Interviewer: How does a binder grip a helical surface where nonpolar side chains sit beside acidic ones, which are costly to take out of water? That is the problem posed by the UPF0435 protein OXB_0259 from Bacillales.

The target sequence is: MDLSKPSPENVTFMIEQIKEKLRMVNVDAMRAENFSTSQYEDLHDMYQLVMKRNNITPNEMQAIAAELGSLRK

The starting minibinder, 88 residues long, is: SLSGLPDKEVLAMLLVAARNKDFFAVARIAGKYAGKNAMKYVREALSLAGIEDEGVVELMRVVVKRVKDERRARGEEVEEDEEDIANQ

Backbone model:
């Protein structure tokens, strides 16, 4: 998947991968439709950072969740 | 200075935010007021607050960059973070 190009499909992919990594199953606020391409670069940066982490601490989880909340529509 | 708050005041604001675990505030304050020293002060404030998680620092770097980019988009002249220059 070429994530260098903004698209709704790429937003959906990134959100679903983040949800799986963070085990946020069934979180309505993390539905891909709540995110647009308007802040794509910021979302892509968050995606890359989350996916490269092997372990995510409680503090890291809190910071990630806060930033994803700020990127929603 | 007319260009921003004194460094001491910026660090104090960051420390309060870090102690409250208000990571959104940490990154936004640093991006708004700390200029080229933003990440230096983020690291110091987090350390003083007892937050040693490397992922938090990395997240703050991402958000600080976003804040600086938003300021540049408004026409502000914003210095690149010295830590980012050194790591290039």
């Amino acid at each position: 998947m070429d994530l260098s190009k903004p698209s709704p499909e790429n937003v959906t992919f990134m959100i679903e991968q983040i949800k799986e990594k963070l085990r946020m199953v069934n979180v309505d606020a993390m539905r891909a439709e709540n995110f647009s391409t308007s802040q794509y670069e910021d979302l892509h940066d968050m995606y890359q950072l989350v996916m490269k982490r092997n372990n995510i601490t409680p503090n890291e989880m809190q910071a990630i969740a806060a930033e994803l909340g700020s990127l929603r529509k | 200075s007319l260009s921003g708050l004194p460094d001491k005041e910026v660090l104090a604001m960051l420390l309060v935010a870090a102690r409250n675990k208000d990571f959104f505030a940490v990154a936004r304050i640093a991006g708004k007021y700390a200029g080229k020293n933003a990440m230096k002060y983020v690291r110091e404030a987090l350390s003083l607050a007892g937050i040693e998680d490397e992922g938090v620092v990395e997240l703050m770097r991402v958000v600080v960059k976003r804040v600086k980019d938003e300021r540049r988009a408004r026409g502000e002249e914003v210095e690149e973070d010295e830590e980012d220059i050194a790591n290039q």

Designer: Every structure and binding effect here comes from calculation, with no measurement behind it. Each step makes a binder mutation in the incumbent, the best design so far, and only improvements carry forward. I'll say "target" whenever residues belong to that side.

Interviewer: Start with V63A, in the binder's fourth helix.

Designer: V63 rests against target E67. Alanine is predicted to weaken binding greatly, and no reliable complex emerges. Perhaps this interface depends on the valine's extra bulk.

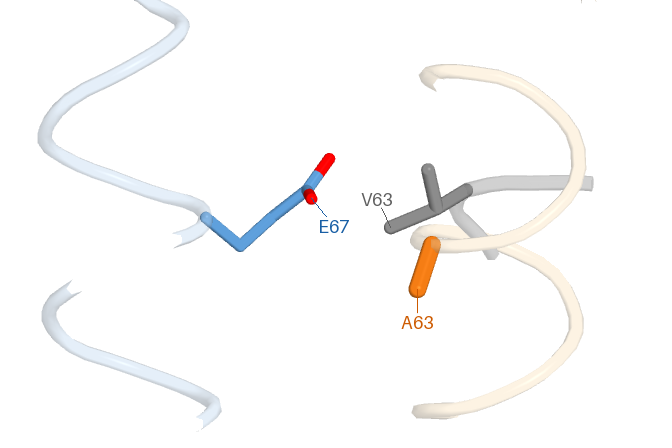
V63A beside target E67, with the old side chain gray, the new one orange and target residues blue. Each close-up shows one of several predicted models, with close polar atoms joined by dashes; the text follows the consensus of the predictions, so the two can differ.

Interviewer: What about R66K, a turn along?

Designer: R66 forms a salt bridge with target E67, hydrogen-bonds to target S70 and touches target D42 and L71. Lysine is computed to be unfavorable, leaving the binder's placement uncertain. The charge is unchanged, so arginine's reach and broad hydrogen-bonding group probably matter.

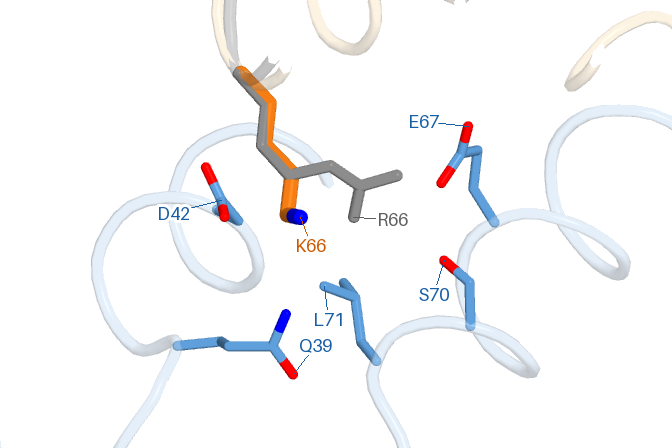
R66K laid onto the earlier pose, with target Q39, D42, E67, S70 and L71.

Interviewer: And K21T, in a loop?

Designer: K21 makes a hydrogen bond to target N59 and a backbone hydrogen bond to target Q62. The mutation is predicted to weaken binding. No clear bound arrangement results, and threonine may be too short to preserve those bonds.

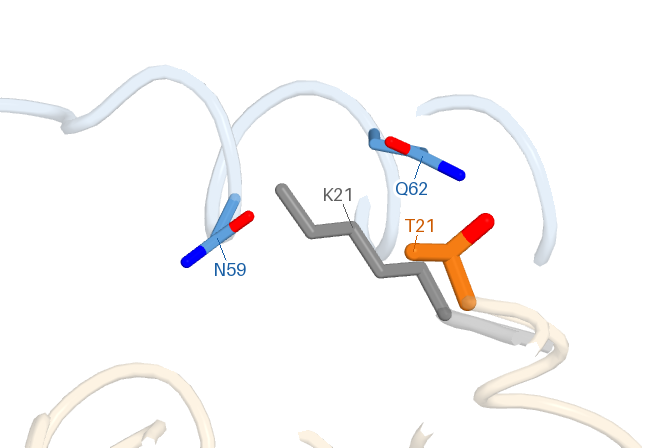
K21T laid onto the earlier pose, with target N59 and Q62.

Interviewer: D69R reverses a charge on the fourth helix. What happens?

Designer: D69 has no steady partner on the target. Arginine is predicted to strengthen binding greatly, giving a new incumbent. It forms salt bridges with target E41 and D42, so a likely repulsion becomes attraction. Elsewhere, R28 pairs with target E67, and R66 with target D42, although K65 loses target E41, and E70 nears the like-charged target D42.

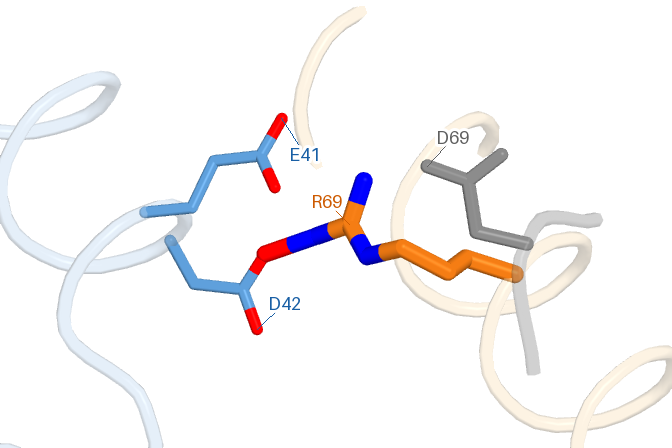
D69R with target E41 and D42.

Interviewer: How does L59M fare, earlier in that helix?

Designer: L59 sits on the nonpolar patch of target M46, L49, A63 and I64. Methionine is computed to be strongly unfavorable. It keeps those contacts and reaches target E67, which loses its bridge to R28. A longer, more flexible chain may fit this space poorly.

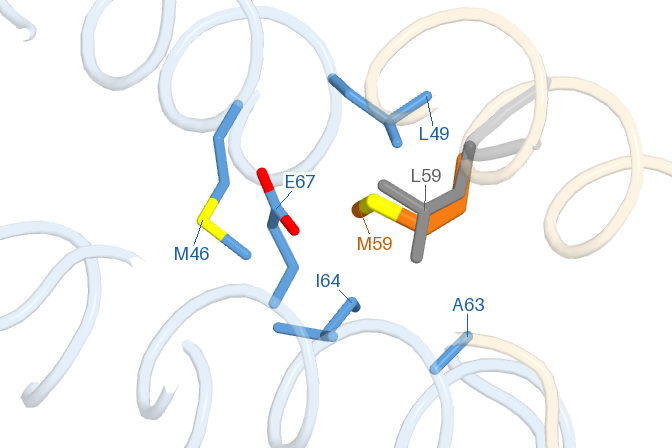
L59M with target M46, L49, A63, I64 and E67.

Interviewer: And V56S, a turn before it?

Designer: V56 lies against target N59 and E60. Serine is predicted to weaken binding sharply, with no dependable docking. A small polar group presumably cannot supply valine's packing surface.

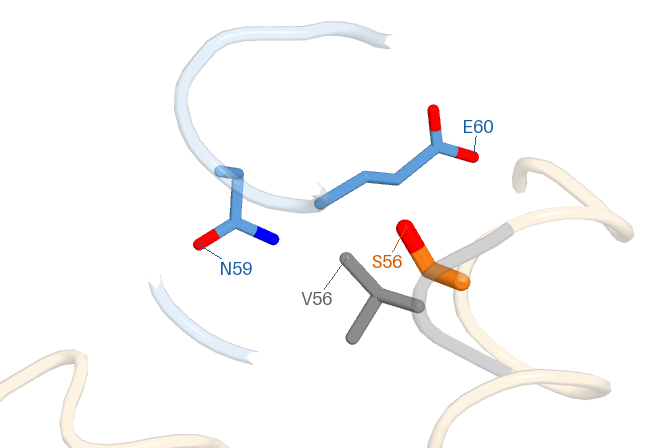
V56S with target N59 and E60.

Interviewer: The next step is V63A on the current incumbent.

Designer: V63 still touches target E67. This time alanine is computed to be favorable, and it carries forward alongside D69R. It only grazes target E67, but E58, L59 and V62 gain contact with target L49, E60 and D45 respectively, while the recently gained bridges from R28 and R66 disappear. With R69 anchoring the helix, a smaller residue may let it settle differently. A mutation's effect can depend on its background.

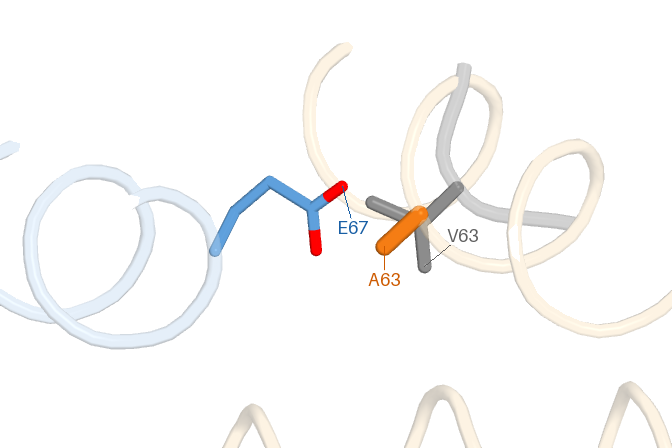
V63A with target E67.

Interviewer: What does G55D do, near the start of that helix?

Designer: The backbone of G55 hydrogen-bonds to target E60. Aspartate is predicted to weaken binding greatly, and the complex becomes ill-defined. Placing an acid beside that glutamate likely brings repulsion, and possibly crowding.

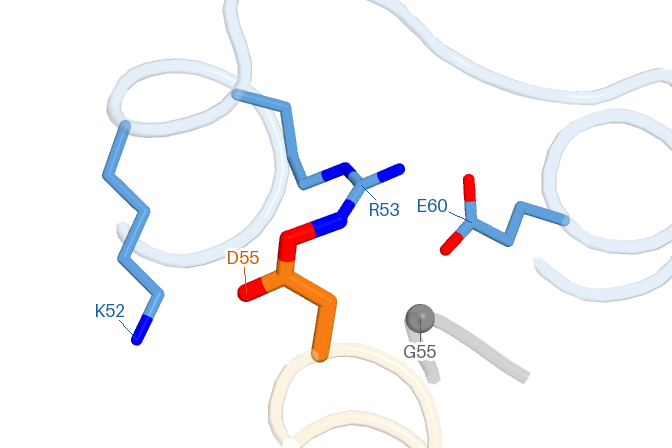
G55D with target K52, R53 and E60.

Interviewer: Over on the second helix, what about F23M?

Designer: F23 covers target Q62 and A63. The change is computed to be highly unfavorable. Methionine finds no lasting contact, and nearby K21 loses its bonds to target N59 and Q62, which suggests this edge of the interface loosens.

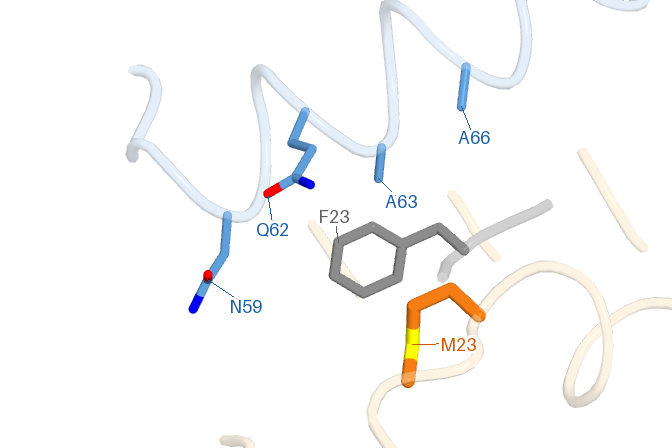
F23M with target N59, Q62, A63 and A66.

Interviewer: And A63R in the binder?

Designer: That alanine only brushes target E67. Arginine is predicted to weaken binding severely, even though it forms a salt bridge with target E67 and a hydrogen bond to target S70. L59 loses contact with target E60, and V62 with target M46, so the added bulk may cost more in packing than the new bonds repay.

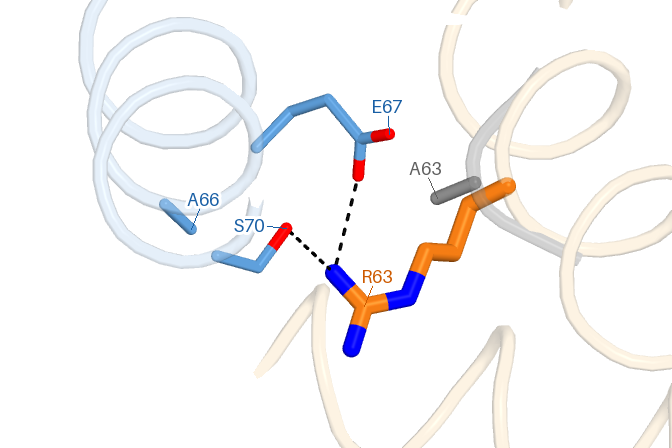
A63R with target A66, E67 and S70.

Interviewer: Where does L59V come out?

Designer: L59 now touches target M46, L49, E60, A63 and I64. Valine is predicted to strengthen binding greatly, and this variant becomes the incumbent. It keeps all those partners except target E60. Meanwhile V56 gains target A63, and binder A63 settles against target E67, though R66 leaves target L71. The shorter side chain probably lets the helix sit closer.

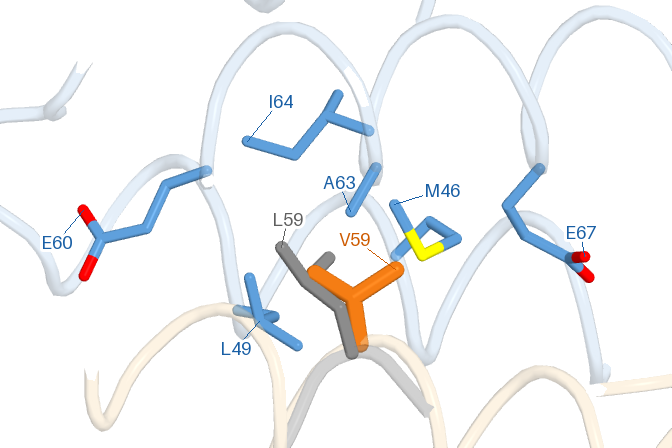
L59V with target M46, L49, E60, A63, I64 and E67.

Interviewer: What about F23I?

Designer: F23 still lies on target Q62 and A63. Isoleucine is computed to be unfavorable. It retains only target A63, while V59 loses target M46 and binder A63 loses target E67. The binder may shift enough to disturb its central packing.

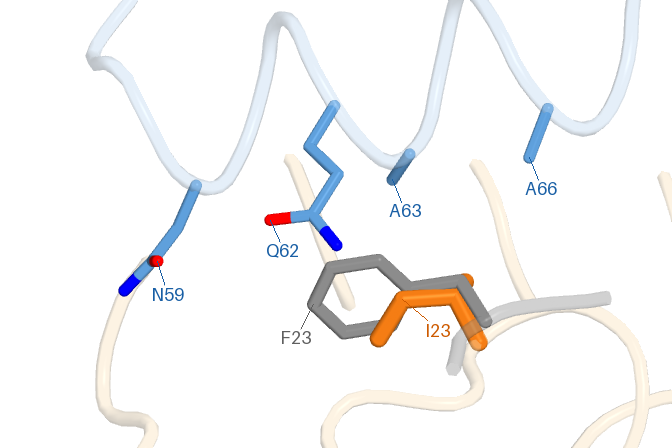
F23I with target N59, Q62, A63 and A66.

Interviewer: And V59T?

Designer: V59 contacts target M46, L49, A63 and I64. Threonine leaves predicted binding about the same, so valine stays. Only the contact with target L49 is lost. Both residues are small and beta-branched, suggesting that size and shape count for more here than a wholly nonpolar character.

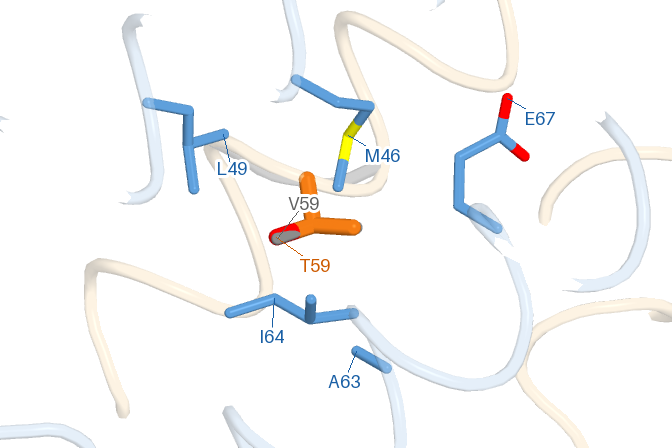
V59T with target M46, L49, A63, I64 and E67.

Interviewer: How does F23T compare?

Designer: The ring's partners are again target Q62 and A63. Threonine is computed to be roughly neutral and is not kept. It touches only target A63. V62 gains target L49 and R66 gains target S70, while G55 loses its bond to target E60. These contacts don't clearly explain why threonine is tolerated when isoleucine and methionine are not.

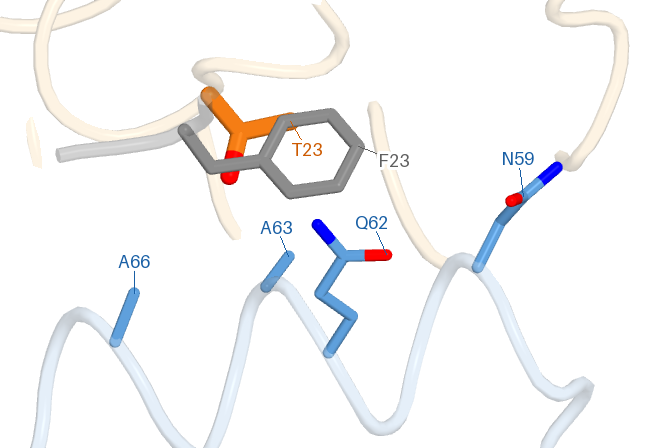
F23T with target N59, Q62, A63 and A66.

Interviewer: Next door, what does F24S do?

Designer: F24 merely skims target A66 and S70. Predicted binding is essentially unchanged. Serine skims the same residues, so the ring seems to contribute little.

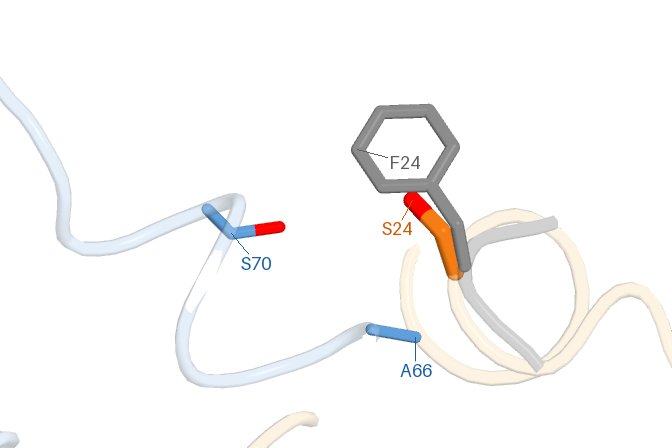
F24S with target A66 and S70.

Interviewer: And M60S, back on the fourth helix?

Designer: M60 makes glancing contact with target A63. This step is computed to be about neutral. Serine has no steady target contact, and gains and losses elsewhere may cancel out.

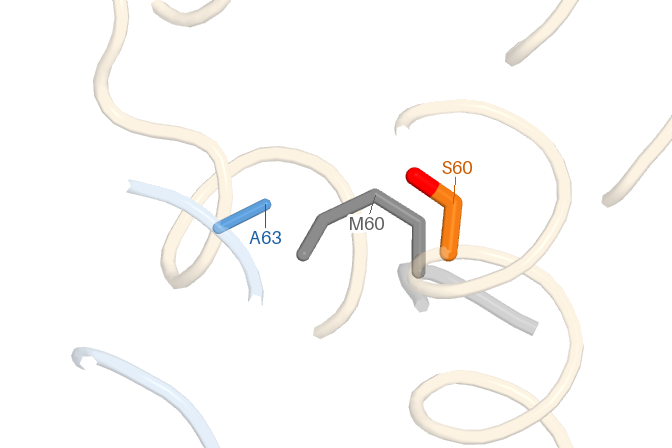
M60S with target A63.

Interviewer: What about E44R, on the third helix?

Designer: E44 does not engage the target, and the reversal is predicted to leave binding much as it is. Arginine finds no partner either. Added positive charge apparently does little this far from the target's acids.

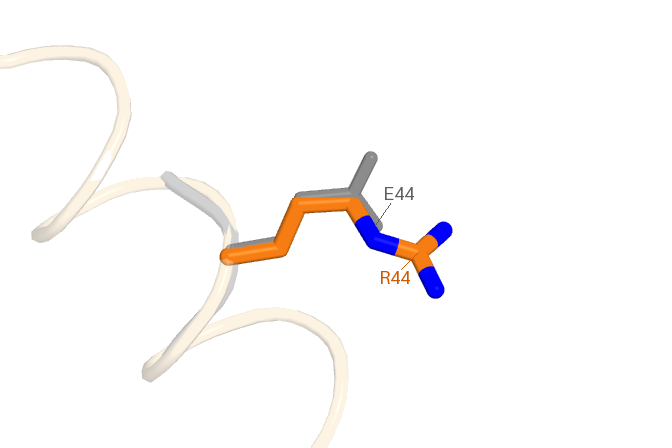
E44R, with no target residue close enough to draw.

Interviewer: And R66E?

Designer: R66 lies against target D42 and E67, forming a salt bridge with the latter. Glutamate is computed to be very unfavorable, and no convincing complex forms. It removes that bridge and probably repels both acids.

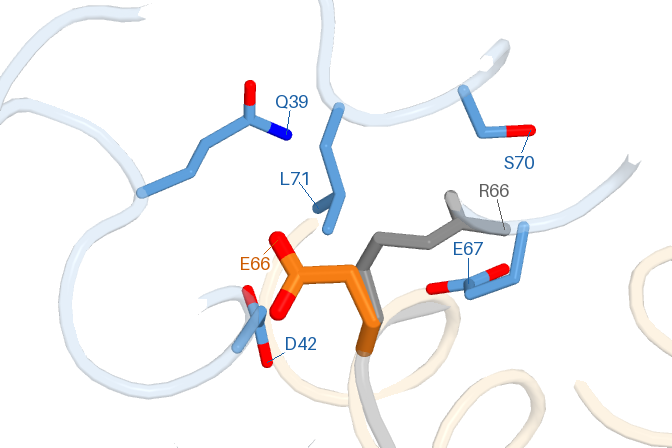
R66E laid onto the earlier pose, with target Q39, D42, E67, S70 and L71.

Interviewer: What happens with R69K?

Designer: R69 bridges to target E41 and D42 and also leans on the former. With lysine, predicted binding holds about level, so the incumbent stands. The salt bridges survive, although E70 loses its hydrogen bond to target Q39. Positive charge seems to be the main requirement here.

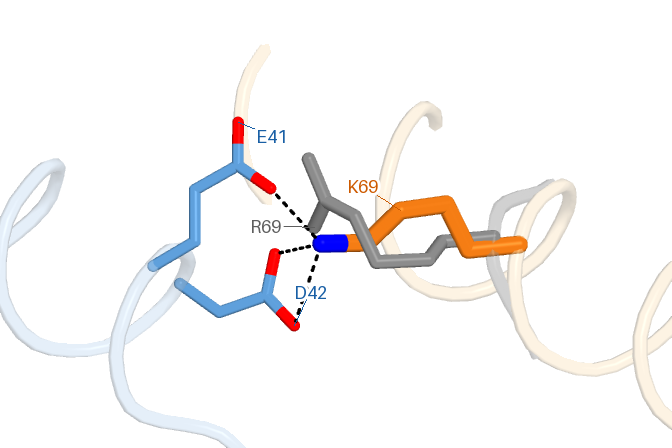
R69K with target E41 and D42.

Interviewer: Which design ranks best overall?

Designer: The one carrying L59V, V63A and D69R, which together are predicted to strengthen binding greatly over the start, in a confidently modelled interface.

Its sequence is: SLSGLPDKEVLAMLLVAARNKDFFAVARIAGKYAGKNAMKYVREALSLAGIEDEGVVEVMRVAVKRVKRERRARGEEVEEDEEDIANQ

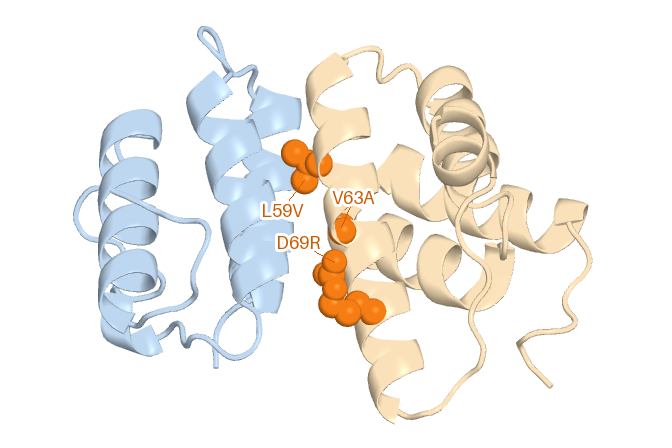
The final complex, with the target pale blue, the binder pale orange and side chains that differ from the start as orange spheres.

Interviewer: So what does this target want from a binder?

Designer: The predictions favor a helix with compact side chains at its center and positive ones facing the acids. That means valine or threonine at binder position 59, against the target's nonpolar patch, valine at 56, and alanine at 63 once R69 is present. Position 69 can be arginine or lysine to meet target E41 and D42, while 66 prefers arginine beside target E67. At the edge, they favor keeping K21 and G55 for their hydrogen bonds, with phenylalanine or threonine at 23. Positions 24, 44 and 60 tolerate the changes tried.

They disfavor acids at binder positions 55 and 66, serine at 56, methionine or isoleucine at 23, and long side chains at 59 and 63, even when those add contacts.